# Antibody Fv against a Nitrosomonas hemolysin-type calcium-binding protein: a mutation walkthrough

The target is a hemolysin-type calcium-binding protein from Nitrosomonas; the sequence used may be one domain of it.

Target sequence: MDTLIDHDSAPGNVDAVRFLPGISADQIWFQRAGNNLEASVIGTLDKVVIDDWYLGSVNHIERFKTSDGLTLRDWQVDDLVNAMADFALPDLGETMLPPDYASILSATIASHWG

Starting antibody, heavy and light variable domains: VH: QVQLQESGPGLVKPSETLSLTCTVSGGSIISDDHRLGWIRQPPGKGLEWIGSIYGNGSTKYNPSLKSRVTISVDTSKNQFSLKMNSMTAADTAVYYCARMPLYRPKGSSPNPEDTEDYWGQGTLVTVSS VL: QSALTQPPSVSGAPGQRVAISCTGSSANLSAGVPVHWYQQLPRTAPKLLIYGNSYRPSGVPDRFSGSQSGTSASLVITGLQPEDEADYFCQSKDLTLFAMVFGTGTKVTVL

Here is the predicted structure of the unmutated complex.
């Protein structure tokens, strides 16, 4: 697991998934698995599973964060899931988006992570 | 080996709901390497994508149709279905179900099965009063 | 236009070369979105002919080839045969609408 999860439901705190240094937004792959959301690091077996994401917003992690300071909000996730659903997951060891994937996905990724 | 077949009514009255079912044989409808879709073709015209459902449960719909379309899967019957509300004469078309491959990177060497598509024979749906 | 544009028809004698263009927009072909090609024989369902710009699925003869450059993609048939008489559709994705889009279709006639 290449992630550190700081999960706190106390008032004033924000649930987040934080990716380790060296993981950029265009390496994070989102897919639906049944009722769950999966966030994967492409080219690896590392992923975070958020149970029951699709059963209601109460089950959402509110933010995904990269170490270089980008944030993706929970309401933005479905756009990435939908954009990536047409594509096969990059093969193990392919840790960068293939160039033809990037030509399609990079604008959507960049516009959602802020 | 994999075969798809549409079933449902050939005639629908205006404002009614179309319900079509696609039965898949010779393979499972659940696959991370393919997508299931509905495509239609008005007589003498081109193809229009209606929507897709993926093995992971995600759906994606043509934005011009999204408000009146639902695609669902019944894995126990190896079937997926199309419901389309509020039919009009403009919806008269041949309706195809299909299993289509996902996109893969340029220069990859995909398994031959990952590049195959399978289509039903199509069913004409006429919307007439 | 939201659809991919193709010529309505092309024709050639047996053994000749024909090319079918597919022209898109900034939201699809200009963005480098892969193009697929489908062959639709008379009174049949479409069948995938070219995947991902240039890959031929199993069973597709090597006389079919595809390419993509800029806002345009091309399907080329060399050694044209009578069984190639069909409608051909390009297909891509519109990144503004997140929608699968088909081309307008090209009828290939073998003279």

Everything below, structures and binding outcomes alike, comes from a model scoring interfaces on a computer, not from a lab measurement.

## 1. H:Y54F with H:K106R

Binder residues carry H: or L: and are counted straight along each chain; residues without a prefix are the target's. H:Y54 sits in CDR-H2 and H:K106 in CDR-H3. The model gives no trustworthy placement of the parent sequence on the target, so what either residue touches is unknown.

With H:Y54F and H:K106R in place, the binder is predicted to underperform the parent sequence, which stays as it was. The new complex has no reliable placement either. The first mutation removes a hydroxyl and the second keeps the positive charge on a bulkier group, but the contacts can't explain the drop or say which change causes it.

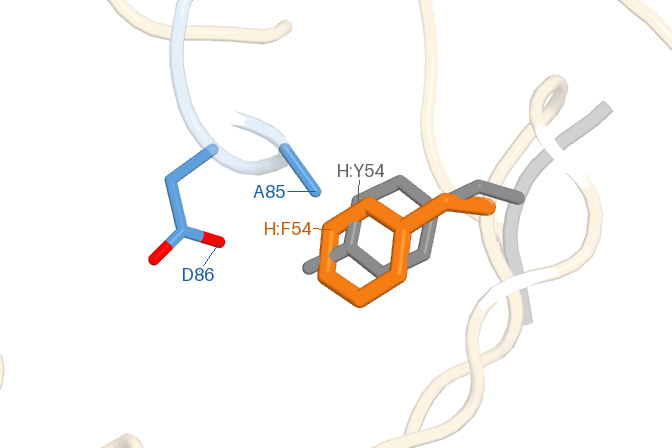
Close-up of H:Y54F near A85 and D86 of the target, with the old side chain in gray, the new one in orange and the target's residues in blue. These views use one predicted model apiece and draw its polar contacts as dashes; a bond that most other predictions lack is treated as absent in the text.

## 2. H:Y54V

This is the same CDR-H2 position, now alone and with a small, greasy side chain instead of the aromatic one. The tyrosine's contacts in the parent sequence are unknown, for the same reason as before.

Predicted binding verdict, H:Y54V in the binder: steady. The parent sequence is kept. V54 only grazes the target's A85. Valine is too small to cover much surface, which probably explains the thin contact, though not why the prediction holds level.

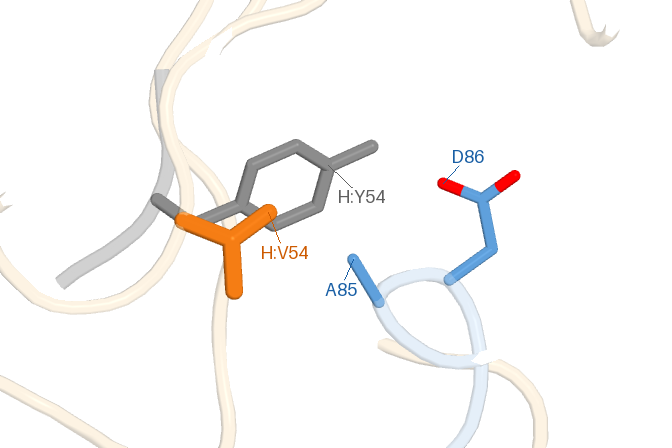
Close-up of H:Y54V, with A85 and D86 of the target.

## 3. H:L102F with H:Y103R

Two neighbors in CDR-H3 change together. Leucine becomes a larger aromatic, and tyrosine becomes a long, positively charged arginine. Neither old residue has a contact that can be trusted.

Looked at this pair today. Predicted call: it reduces binding, so the parent sequence stands. No dependable placement comes out for the new residues, so there is no contact-level reason to offer, and the pair can't be split into a guilty and an innocent half.

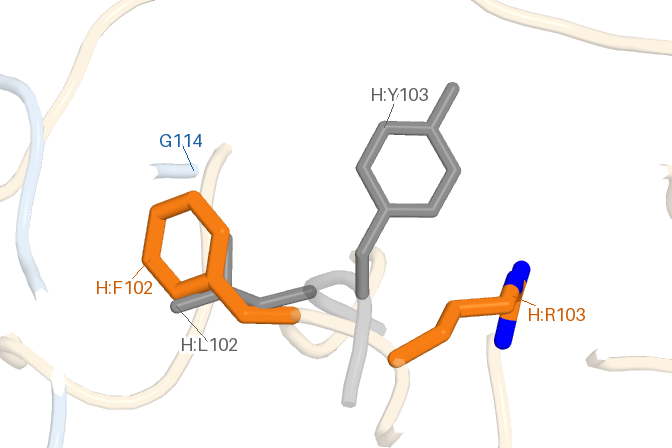
Close-up of H:L102F and H:Y103R, with the old binder laid onto the new pose and G114 of the target drawn.

## 4. H:S58A with H:L102S

H:S58 is in CDR-H2 and H:L102 in CDR-H3. The first mutation strips a hydroxyl from a small residue; the second swaps a greasy side chain for a small polar one. Their contacts in the parent sequence remain undefined.

With both mutations in place, the binder is expected to underperform the parent sequence, which is retained. The model again can't settle how the new version sits. A loss of greasy surface at 102 is a possible cause, but the S58 change came along with it, so this is only a guess.

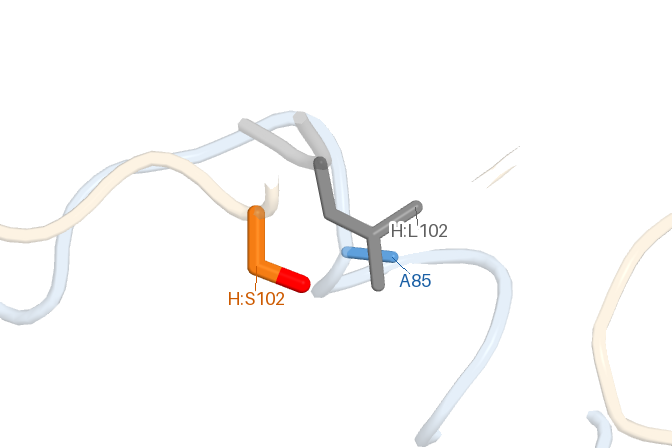
Close-up of H:L102S, with the old binder laid onto the new pose and A85 of the target drawn.

## 5. L:K93R

L:K93 is in CDR-L3. Arginine keeps the positive charge but has a broader, flatter end group. What the lysine touches in the parent sequence can't be said.

Predicted binding verdict, L:K93R in the binder: steady. The lysine version is carried on. No reliable contacts appear for R93. Keeping the charge may be why little changes, but nothing in the model confirms it.

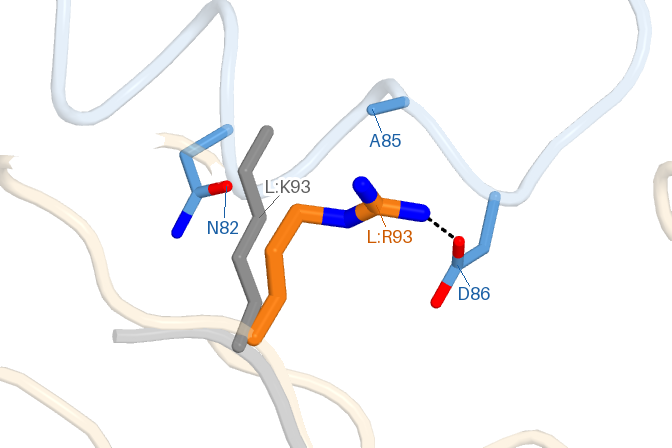
Close-up of L:K93R, with the old binder laid onto the new pose and N82, A85 and D86 of the target drawn.

## 6. L:A31R

Now CDR-L1, where a tiny alanine becomes a long, charged arginine. The alanine has no trusted contact to compare with.

Modelled call on L:A31R: it reduces binding, and the parent sequence keeps its alanine. The arginine doesn't land in a believable position. Its bulk or its charge could be unwelcome here, but this trial alone can't separate the two.

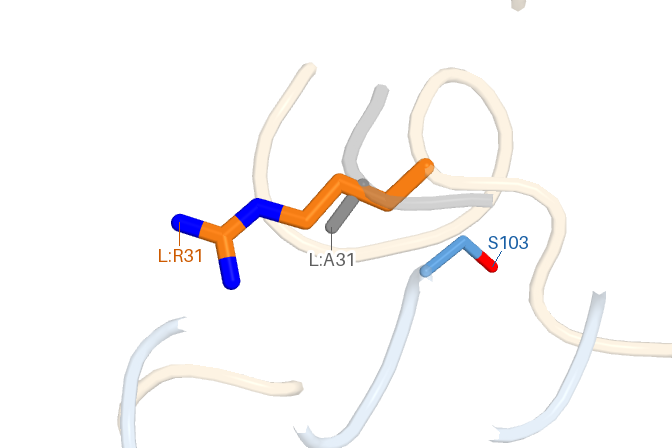
Close-up of L:A31R, with S103 of the target.

## 7. H:L102Y

Back to CDR-H3 position 102, this time as a single mutation. Tyrosine is larger than leucine and brings a polar hydroxyl. The leucine's own contacts are still undetermined.

With H:L102Y in place, the binder is predicted to underperform the parent sequence, so leucine stays. Y102 has no dependable contacts. The extra size or polarity may fit poorly, but that inference rests on the side chain alone.

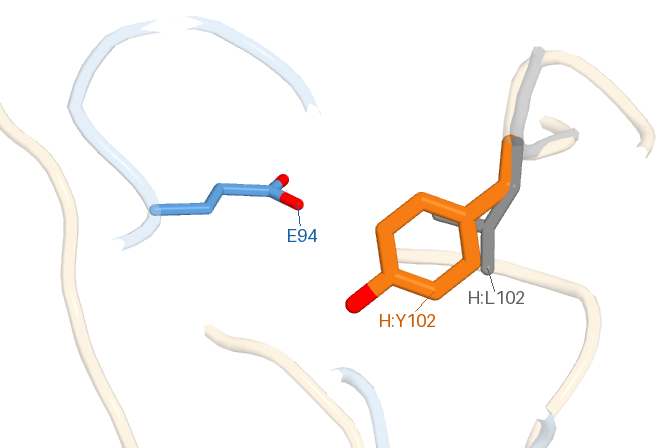
Close-up of H:L102Y, with the old binder laid onto the new pose and E94 of the target drawn.

## 8. L:A31L

The CDR-L1 alanine again, now replaced by leucine: bigger, but greasy and uncharged. As before, the alanine's surroundings are unknown.

Predicted binding verdict, L:A31L in the binder: steady. The mutation is not carried forward. L31 makes no lasting contact with the target, which fits a change that neither helps nor hurts.

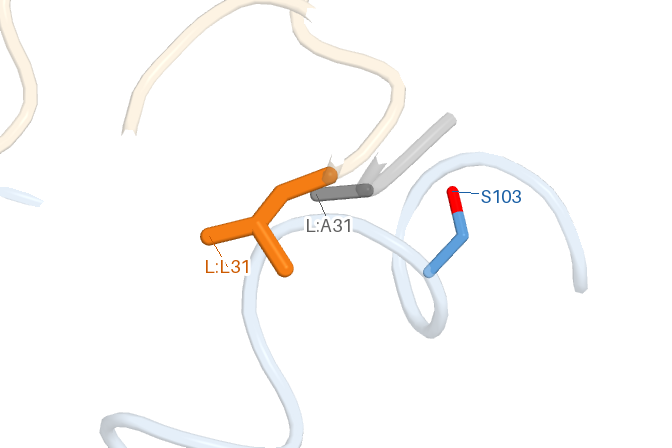
Close-up of L:A31L, with S103 of the target.

## 9. H:P105I

H:P105 is in CDR-H3. Proline's ring stiffens the backbone, while isoleucine is greasy but lacks that ring. No contact of the proline can be named with confidence.

Looked at H:P105I today. Predicted call: it reduces binding, and proline is kept. The isoleucine has no reliable placement. Losing the proline's stiffness may matter, but the contacts don't show it.

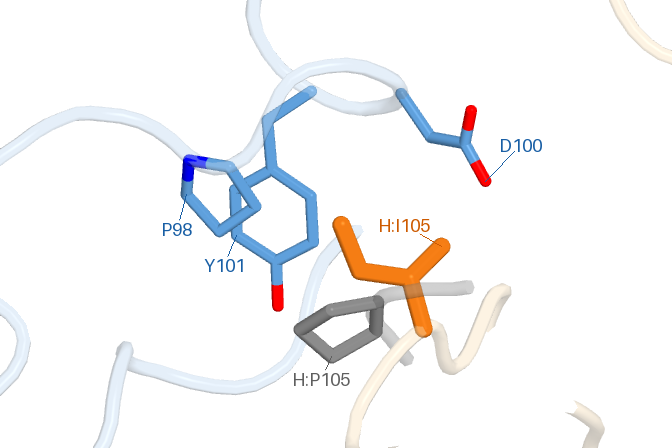
Close-up of H:P105I, with P98, D100 and Y101 of the target.

## 10. H:R35K

H:R35 is in CDR-H1. Lysine keeps the positive charge on a slimmer side chain. The arginine's partners in the parent sequence are unknown.

With H:R35K in place, the binder is predicted to outperform the parent sequence, and it becomes the new parent. K35 forms a salt bridge with the target's D86, a natural match of opposite charges. Arginine is positive too, so charge alone doesn't explain the gain; lysine's slimmer shape may suit the spot better.

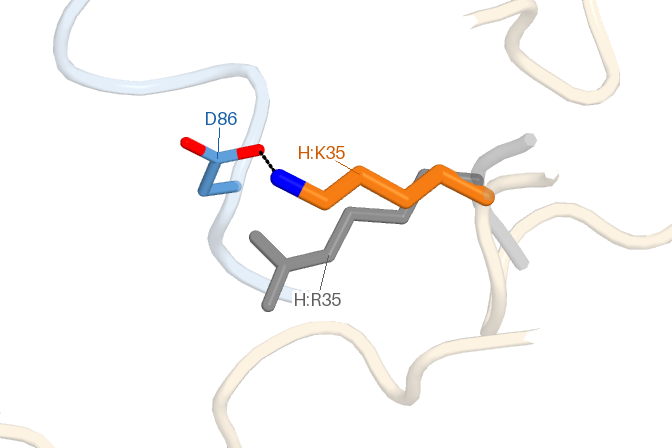
Close-up of H:R35K, with D86 of the target.

## 11. H:S58L

In the new parent sequence, contacts can be read. H:S58, in CDR-H2, rests against the target's R32. The mutation puts a much larger, greasy leucine there.

Predicted binding verdict, H:S58L in the binder: improved, by a wide margin. The leucine is carried forward. L58 keeps the contact with R32 and adds V81, while L:K93 loses its hydrogen bond to the backbone of N82. The likely reason is size and greasiness: leucine can cover V81 in a way serine doesn't.

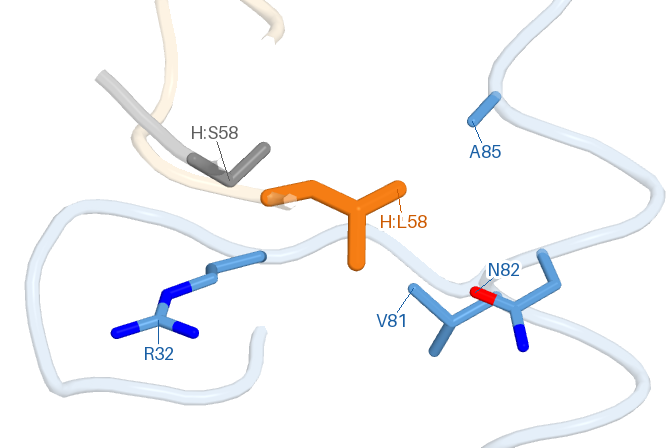
Close-up of H:S58L, with R32, V81, N82 and A85 of the target.

## 12. H:R104S

H:R104, in CDR-H3, lies against the target's A88 in the parent sequence. Serine is far shorter and uncharged.

Modelled call on H:R104S: it reduces binding, so arginine stays. S104 has only marginal contact with A88 and Y101. Elsewhere, L:K93 gains contact with D86 and H:K60 loses its packing against N82. The short serine probably can't cover A88 as the arginine does.

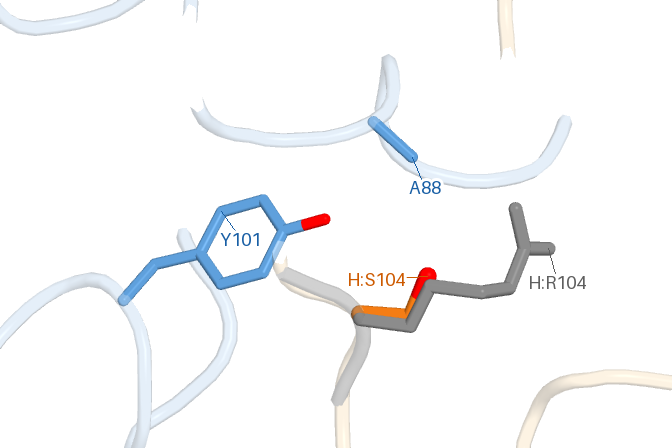
Close-up of H:R104S, with A88 and Y101 of the target.

## 13. H:Y54H with L:G32A

H:Y54 packs against A85 and D86 and hydrogen-bonds to D86. L:G32, in CDR-L1, just brushes S103 and I104. Histidine is a smaller, polar ring; alanine adds a single methyl.

With both mutations in place, the binder is predicted to match the parent sequence, which is kept. H54 still bonds to D86 and packs on A85, and adds a hydrogen bond to A85's backbone. A32 only skims I104. Elsewhere, H:Y103 packs on I104 and L:K93 bonds to N82's backbone, while H:K60 loses its backbone bond to N82 and its salt bridge with D86. Gains and losses may roughly cancel.

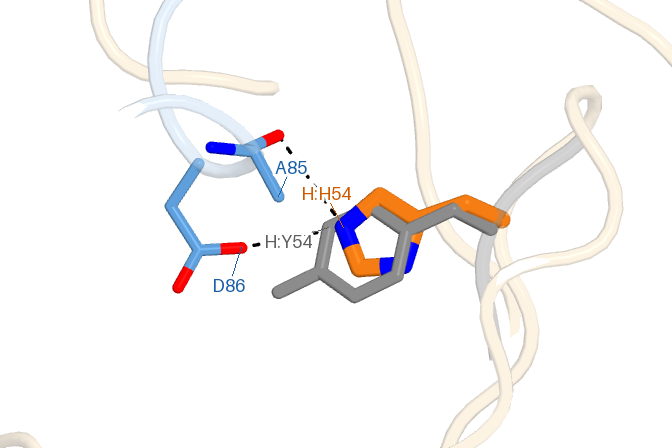
Close-up of H:Y54H, with A85 and D86 of the target.

## 14. L:V33T

L:V33, in CDR-L1, makes slight contact with the target's I104. Threonine is about the same size but more polar.

Predicted binding verdict, L:V33T in the binder: improved. Threonine joins the parent sequence. T33 itself has no steady contact with the target, so the benefit isn't a direct one. H:Y103 now packs on I104 and L:K93 hydrogen-bonds to the backbone of N82. The effect may run through these neighbors, but how is not clear.

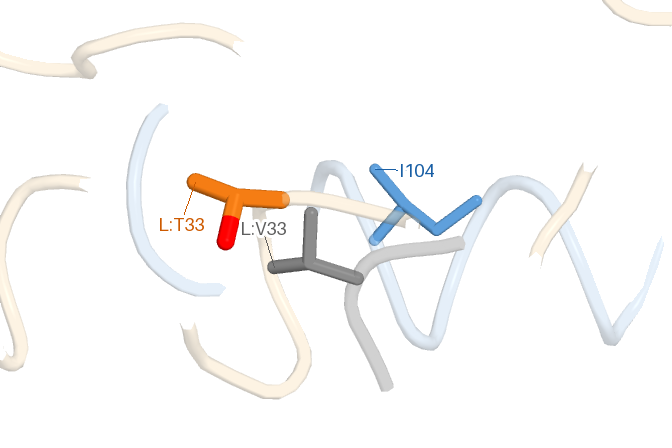
Close-up of L:V33T, with I104 of the target.

## 15. H:R104S

The same CDR-H3 mutation as in trial 12, now on a parent sequence that carries L:T33. The arginine again packs on A88.

Looked at H:R104S once more today. Predicted call: it strongly reduces binding, and arginine is kept. S104 has just faint contact with D100 and Y101, and none with A88. As before, serine is probably too short to replace the arginine's coverage.

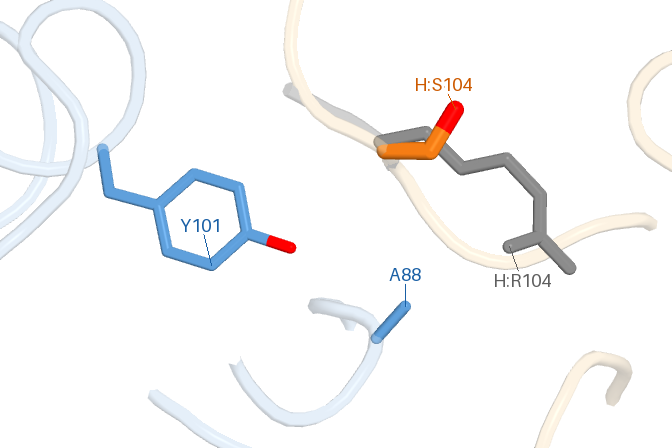
Close-up of H:R104S on the later parent sequence, with A88 and Y101 of the target.

## 16. H:L102I

H:L102 packs on the target's D86, F87 and A88. Isoleucine has the same size and greasiness but branches closer to the backbone.

With H:L102I in place, the binder is predicted to fall far short of the parent sequence, so leucine remains. I102 packs on the same three residues, so the contacts don't explain the loss. The different branching may fit less well.

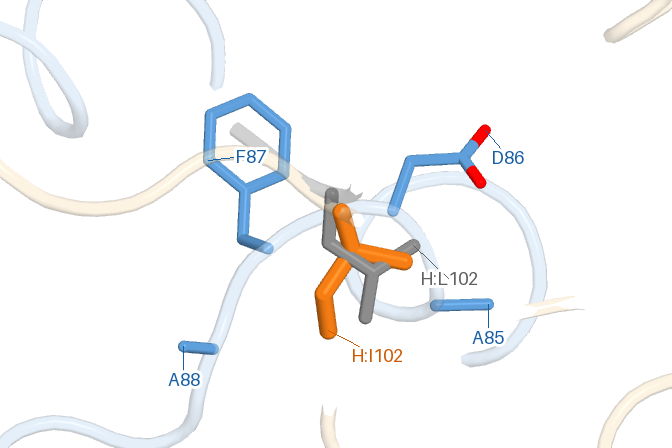
Close-up of H:L102I, with A85, D86, F87 and A88 of the target.

## 17. L:G32K with L:P34F

Both are in CDR-L1. G32 barely reaches the target's I104, and P34 packs on it. Lysine adds length and positive charge; phenylalanine adds a large aromatic ring.

Predicted binding verdict, L:G32K and L:P34F in the binder: improved. Both are carried forward. K32 packs on A107, and F34 covers F87, D100 and I104. H:Y103 gains a hydrogen bond to D100 but leaves I104, and H:K106 loses its contacts with D100. The bigger side chains probably cover more of the target, though the trial can't divide the credit.

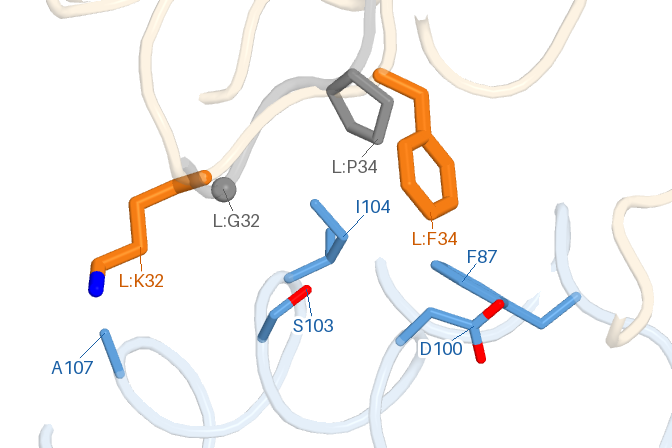
Close-up of L:G32K and L:P34F, with F87, D100, S103, I104 and A107 of the target.

## The final design

The last parent sequence is the overall best. It carries H:R35K, H:S58L, L:V33T, L:G32K and L:P34F, is predicted to bind far better than the starting antibody, and has a confidently modelled interface.

Final sequence: VH: QVQLQESGPGLVKPSETLSLTCTVSGGSIISDDHKLGWIRQPPGKGLEWIGSIYGNGLTKYNPSLKSRVTISVDTSKNQFSLKMNSMTAADTAVYYCARMPLYRPKGSSPNPEDTEDYWGQGTLVTVSS VL: QSALTQPPSVSGAPGQRVAISCTGSSANLSAKTFVHWYQQLPRTAPKLLIYGNSYRPSGVPDRFSGSQSGTSASLVITGLQPEDEADYFCQSKDLTLFAMVFGTGTKVTVL

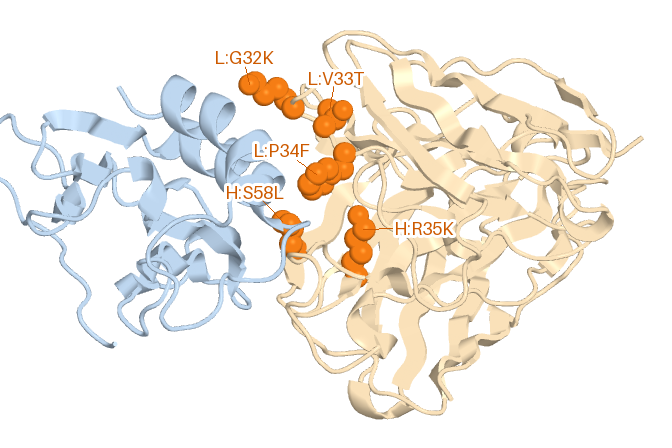
The whole final complex, target in pale blue and binder in pale orange, with the side chains that differ from the start as orange spheres.

## What this target wants from a binder

The predictions favor a positive charge facing D86. H:K35 forms a salt bridge there, and so does L:K93, which also bonds to N82's backbone. More positive charge isn't automatically better, though: L:A31R is predicted to hurt, and L:K93R to change nothing.

They also favor greasy side chains of the right shape. H:L58 covers R32 and V81. H:L102 sits on D86, F87 and A88, and every replacement tried there scores worse, though phenylalanine and serine were tested only alongside other mutations. Keep that leucine.

On CDR-H3, keep H:R104 over A88, since serine loses both times. Keep H:P105, which packs on P98 and Y101, over isoleucine. H:Y103 bonds with D86, A88, D100 and Y101, but its only test was paired, so its importance is inferred from contacts.

H:Y54 looks more forgiving. It touches A85 and D86, yet valine holds level, as does histidine in a pair.

On the light chain, an aromatic at L:34 and a long side chain at L:32 look favorable as a pair. L:V33T helps without touching the target itself. H:N56, which bonds at R32 and G34, and L:F98, which packs on D79, N82 and A83, were never varied; keeping them is the cautious choice.